An exposed phenylalanine and a few methionines offer a binder something oily to cover, but the loops around them carry polar groups that need new partners once water is displaced. That was the problem posed by this site on a YruB-family glutaredoxin-like protein from the Patescibacteria group.

Target sequence: MAMNIKMYSTPFCKYCKLAKEIFNKKNLSFEEIDITQNQKLMEEMLKKSNEMTVPVFDINGQILVGFNRTKLEEALVKVA

The starting minibinder, 67 residues long: MSYIVAIVYIIAREVGGDREELIEFLEEFARRQPGRRGRFLYRVVRRLRRREITVEELEEMFRRELQ

Computed backbone of the complex, before any changes:
């Protein structure tokens, strides 16, 4: 089963670091998208989240806004 | 301009009041921005260095602008 995980982030996002630790412990591949690299990346995030905040996760189409460990882990179980 | 303001707002929240961390980011970000965007960011850096504005004040000001 292929899992497609995207995380919209910035270099200073502490909760993004925690999320990466979770992904790494579970041996999950993910794409980190730094919204400070160009405007189009932030616009992609905003279309999904409607909020100016990071992290934003896209896990096989399921959008999670902000960091909540329980919700994140639940989303990861559903697609695993 | 709304992109630049949004990024500054998001980063200001993430650095948790750390002036030096925000300045370091803004200088690097400004180098990547052409023309007026870069000049605007360098002015923000100057005000932070001179302690004319705090990180918290900048965060609030930009939050209101994005409203």

All structures and outcomes here were computed, not measured, and real binding may differ. Each variant was compared with the parent sequence, the best design up to that point.

## Arg13 and Glu21

The first variant combined Arg13 to Lys with Glu21 to Asp, and predicted binding held steady. Arg13 had only grazed the target's Met52 and Thr53, whereas lysine hydrogen-bonded to the Met52 backbone. Aspartate lay against target Phe12, as glutamate had. Both swaps preserved charge, and neither was kept.

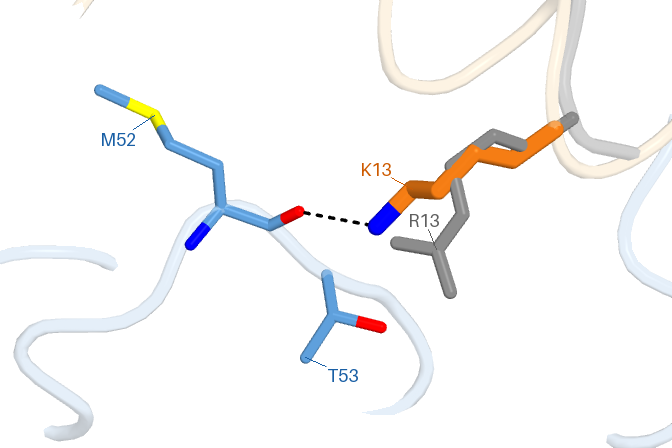
Arg13 to Lys near target Met52 and Thr53, with the old side chain gray, the new one orange and target residues blue. Throughout, dashed lines are the polar contacts of just the one model drawn; a bond that most other predictions lack is treated as absent in the text.

## Ala6 and Phe29

With Ala6 to Ser and Phe29 to Ser, the binder was predicted to rank far below the parent sequence. Ser6 still met the target's Met42 and Met52, but position 29 lost its light touch on target Thr36, and binder Arg32 and Arg37 lost their hydrogen bonds to the target. A hydroxyl may suit the methionines poorly, or removing the ring may have unsettled helix 2.

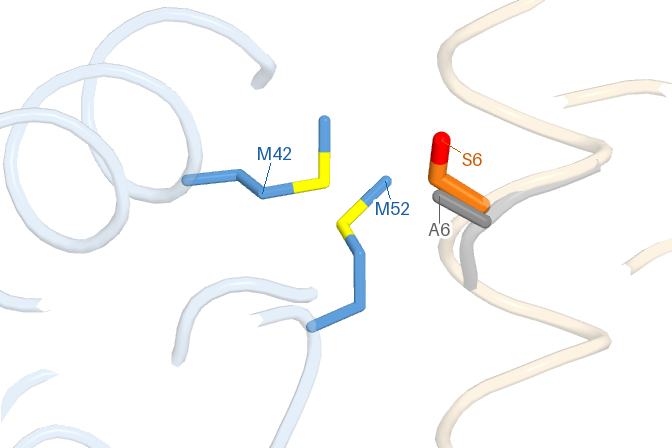
Ala6 to Ser beside target Met42 and Met52.

## Ile10, Ile11 and Arg13

With Ile10 to Leu, Ile11 to Val and Arg13 to Glu, the modelled grip was about the same. Leu10 still covered target Met52, Val11 kept target Phe12 but lost Thr10, and Glu13 found no lasting partner. Helix 1 apparently tolerated similar aliphatic shapes here, and the parent sequence stayed.

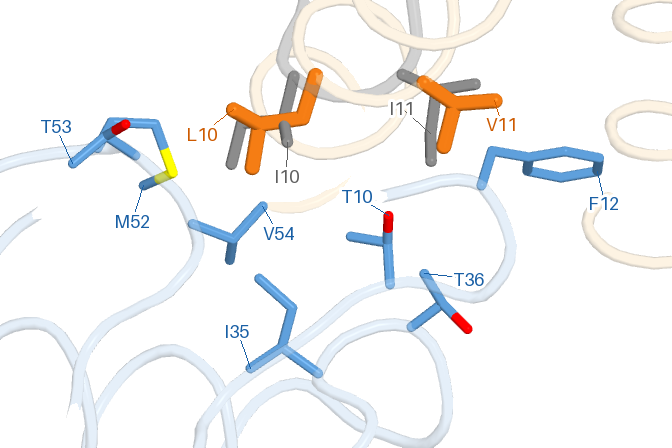
Ile10 to Leu and Ile11 to Val among target Thr10, Phe12 and Met52.

## Glu14 and Phe25

Next came Glu14 to Met and Phe25 to Leu, and predicted binding worsened. Methionine stayed against the target's Phe12 and Cys13 but gave up glutamate's hydrogen bond to Thr10. The smaller Leu25 no longer reached target Thr36, which also lost its bond from binder Arg32. Either swap could have been responsible.

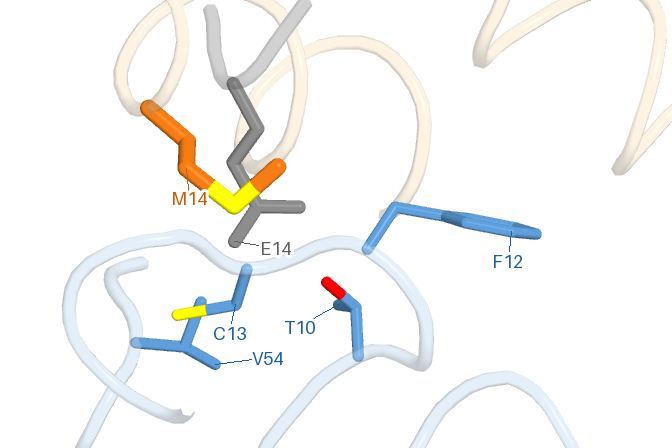
Glu14 to Met near target Thr10, Phe12 and Cys13.

## Tyr3 and Leu66

Tyr3 to Leu and Leu66 to Ile put the binder far below the parent sequence in predicted binding. Leu3 still rested on the target's Asn38, Gln39 and Met42, but lacked a hydroxyl to bond with the backbone of Ile35 and Thr36. That loss seems the likelier cause, since Ile66 in helix 4 kept its contact with target Met52.

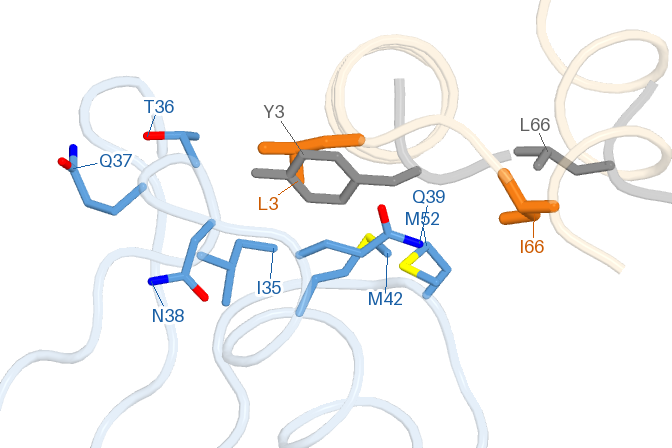
Tyr3 to Leu and Leu66 to Ile with target Ile35, Thr36, Met42 and Met52.

## Met1 and Phe25

With Met1 to Ser and Phe25 to Asp, the binder was expected to grip better, and both swaps were carried forward. Position 1 had no stable target contact before or after. Asp25 kept target Phe12 but released Thr36.

Elsewhere, binder Glu21 formed a salt bridge with target Lys14, binder Glu28 reached Phe12, and binder Ile10 reached target Val54, while contacts with target Thr10 disappeared. Replacing a bulky ring with a small acid may have let the binder settle differently, though the swap was never tested alone.

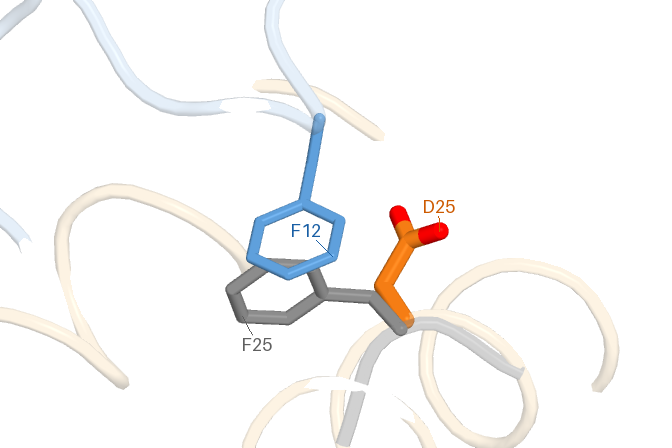
Phe25 to Asp beside target Phe12, with the old binder laid onto the new pose.

## Ala6 and Tyr9

This variant paired Ala6 to Met with Tyr9 to Arg, and predicted binding fell sharply. Ala6 had nestled against the target's Met42 and Met52, and Tyr9 against Met52. The variant could not be placed reliably, so crowding at position 6 and the loss of an aromatic cover are only guesses at the cause.

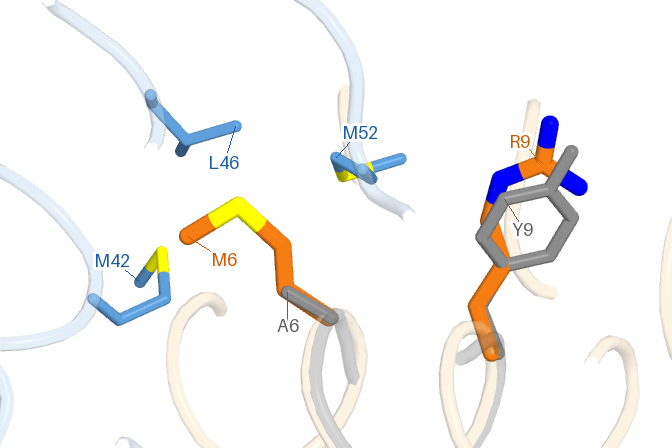
Ala6 to Met and Tyr9 to Arg near target Met42, Leu46 and Met52.

## Arg13 and Glu14

With Arg13 to Lys and Glu14 to Asn, the binder ranked alongside the parent sequence in the predictions. Lysine preserved the hydrogen bond that arginine by now made to the backbone of target Met52. The shorter Asn14 only brushed target Cys13 and Val54, suggesting that glutamate's packing against Cys13 was dispensable. The pair was not adopted.

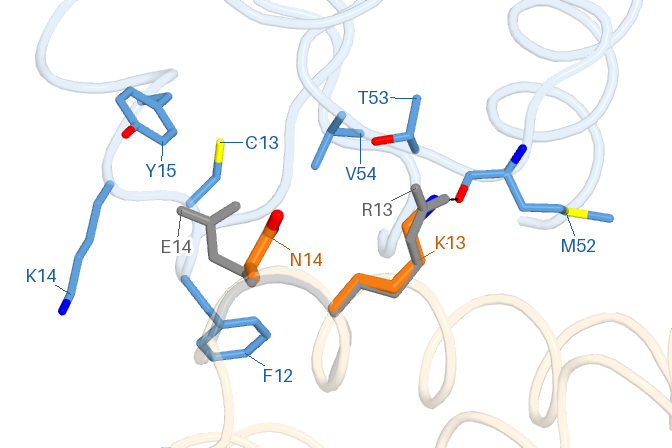
Glu14 to Asn and Arg13 to Lys near target Cys13, Met52 and Val54.

## Ile10 and Phe29

With Ile10 to His and Phe29 to Tyr, the computed grip was far worse. Ile10 had covered the target's Met52 and Val54, and Phe29 its Phe12 and Thr36. Both swaps added polarity to largely greasy contacts, a plausible penalty, but no trustworthy bound arrangement emerged to confirm it.

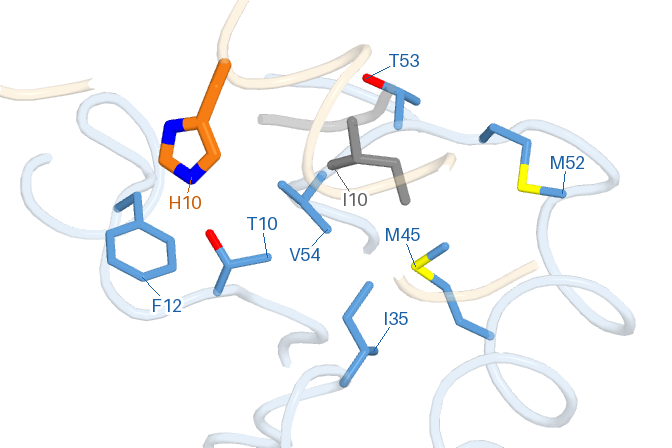
Ile10 to His near target Met52 and Val54, with the variant laid onto the earlier design's pose.

## Glu14 and Phe29

Here the swaps were Glu14 to Asn and Phe29 to Leu, and predicted binding improved. Leu29 retained the contacts with target Phe12 and Thr36, and binder Gln33 gained a hydrogen bond to the Thr36 backbone. Asn14 again made only glancing contact. Its earlier appearance in a neutral variant points toward leucine without proving the case. Both swaps joined the parent sequence.

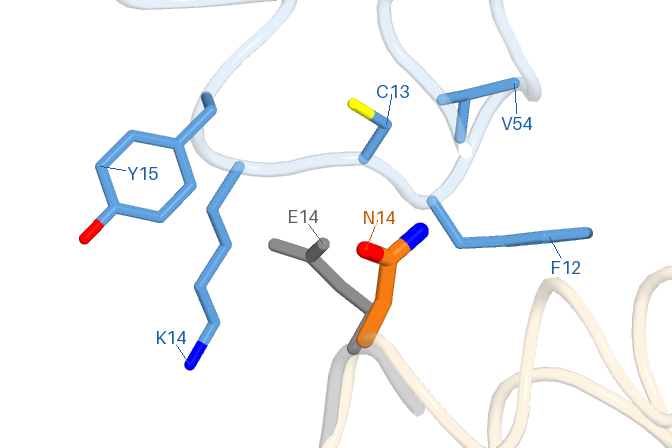
Glu14 to Asn near target Cys13 and Val54.

## Ile7 and Asp25

Ile7 to Tyr and Asp25 to Ile left the binder far behind the parent sequence in predicted binding. Tyr7 kept isoleucine's packing and bonded to the backbone of target Ile35, but binder Tyr3 lost its bonds to Ile35 and Thr36. The two tyrosines may have competed for one loop. Ile25 still touched target Phe12.

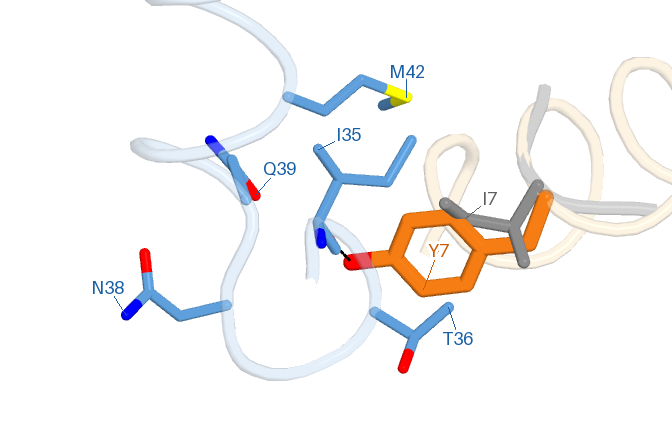
Ile7 to Tyr beside target Ile35, Thr36 and Met42.

## Asn14, Gln33 and Glu59

With Asn14 to Gln, Gln33 to Lys and Glu59 to Ile, the modelled grip improved, and all three were kept. One carbon longer than asparagine, Gln14 reached the backbone of target Val54 with a hydrogen bond. Lys33, in a loop, maintained the bond to target Thr36, and position 59 in helix 4 had no consistent target contact. The new bond is an appealing explanation, but the swaps were not separated.

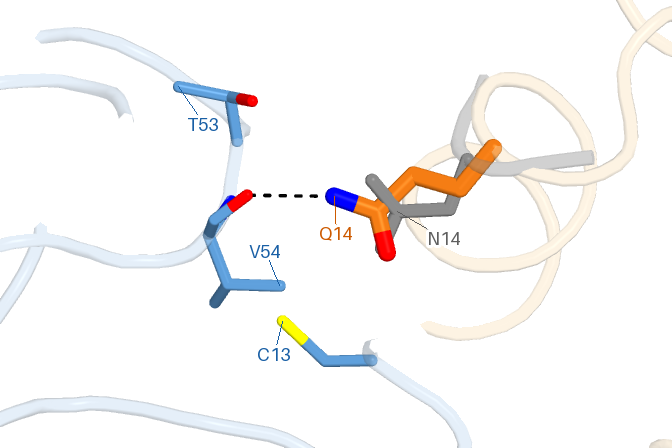
Asn14 to Gln near target Cys13, Thr53 and Val54.

## Ile7, Ile11 and Leu29

This variant brought together Ile7 to Met, Ile11 to Phe and Leu29 to Val, and predicted binding dropped steeply. Met7 lost the target's Ile35 and Met42, and Val29 fell short of its Thr36. Phe11 added target Thr10 and Thr36 to its Phe12 contact, but the wider reach apparently did not offset a poorer fit nearby.

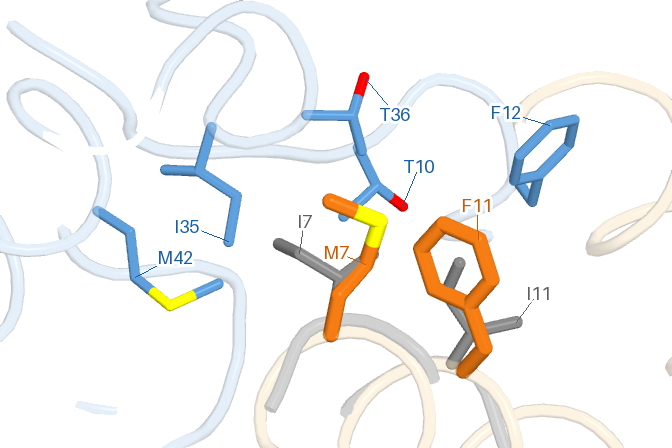
Ile7 to Met and Ile11 to Phe among target Phe12, Ile35, Thr36 and Met42.

## Tyr3 and Asp25

With Tyr3 to Gln and Asp25 to Tyr, the binder was predicted to rank far below the parent sequence. Gln3 touched only target Gln39, forfeiting tyrosine's backbone bonds to Ile35, Thr36 and Asn38, while Tyr25 gained a bond to the backbone of target Phe12. Together with the earlier leucine, this suggests that position 3 needed both ring and hydroxyl.

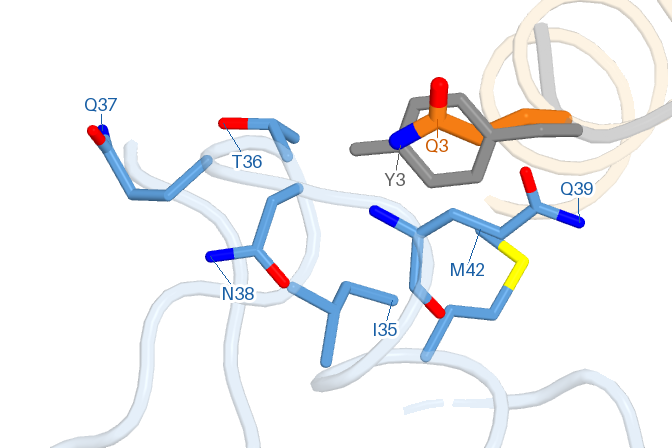
Tyr3 to Gln beside target Ile35, Thr36, Asn38 and Gln39.

## Glu21, Asp25 and Arg32

With Glu21 to Trp, Asp25 to Asn and Arg32 to Ile, the expected grip was much weaker. Trp21 traded the salt bridge with target Lys14 for contact with Phe12, which kept binder Asn25 but lost Ile11 and Leu29. Ile32 gave up target Pro11. Removing three charges from helix 2 may have hurt, as may crowding by tryptophan.

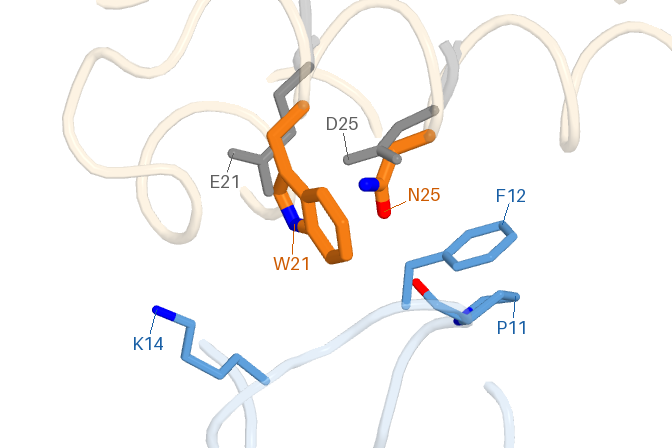
Glu21 to Trp and Asp25 to Asn near target Pro11, Phe12 and Lys14.

## Ala6 and Ile11

Ala6 to Val was paired with Ile11 to Tyr, and predicted binding worsened. Val6 added target Met52, and Tyr11 left target Phe12 for Thr10 and Thr36. Binder Tyr3, Ile7 and Ile10 each lost an interaction, suggesting that the extra bulk nudged helix 1 out of place.

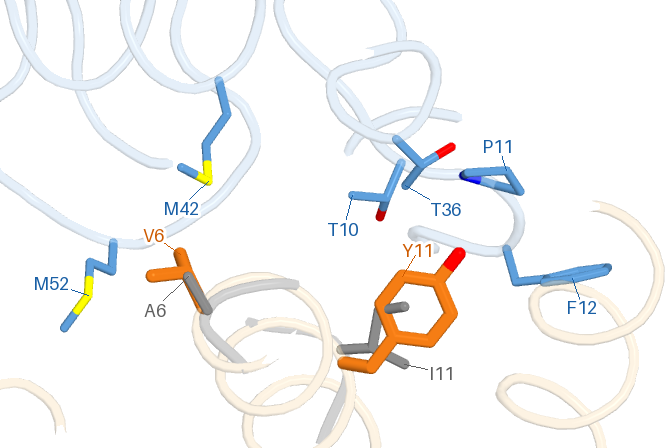
Ile11 to Tyr and Ala6 to Val among target Phe12, Thr36, Met42 and Met52.

## What the target wants

The best design was the variant that introduced Gln14, Lys33 and Ile59, on top of Ser1, Asp25 and Leu29. It was predicted to bind far better than the start, with a confidently modelled interface.

Final sequence: SSYIVAIVYIIARQVGGDREELIEDLEELARRKPGRRGRFLYRVVRRLRRREITVEELIEMFRRELQ

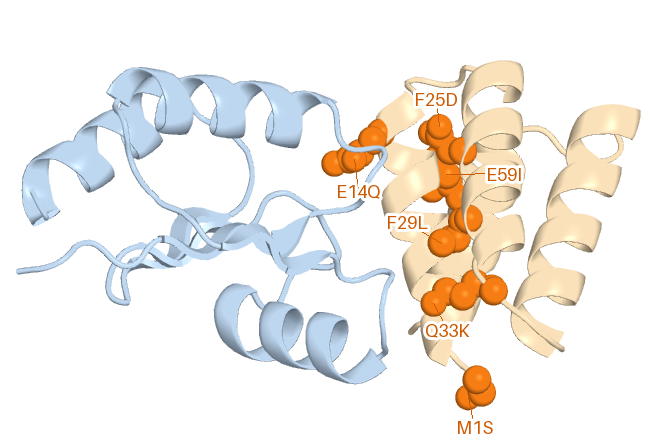
The final complex, with the target pale blue, the binder pale orange and side chains that differ from the start as orange spheres.

The predictions favor a closely fitted helix 1. They call for tyrosine at position 3 to bond with the target backbone around Thr36, a small alanine at 6 beside target Met42, and isoleucine at 7. Medium aliphatic side chains at 10 and 11 cover target Met52, Val54 and Phe12, while long polar ones at 13 and 14 can reach the target backbone.

Along helix 2, the favored combination has Glu21 opposite target Lys14, with a compact Asp25 and a nonpolar Leu29 around target Phe12. The things to avoid, judged from swaps made in combination, are replacing Tyr3, adding bulk at 6, 7 or 11, putting polar groups at 10 or 29, and stripping the charges from helix 2.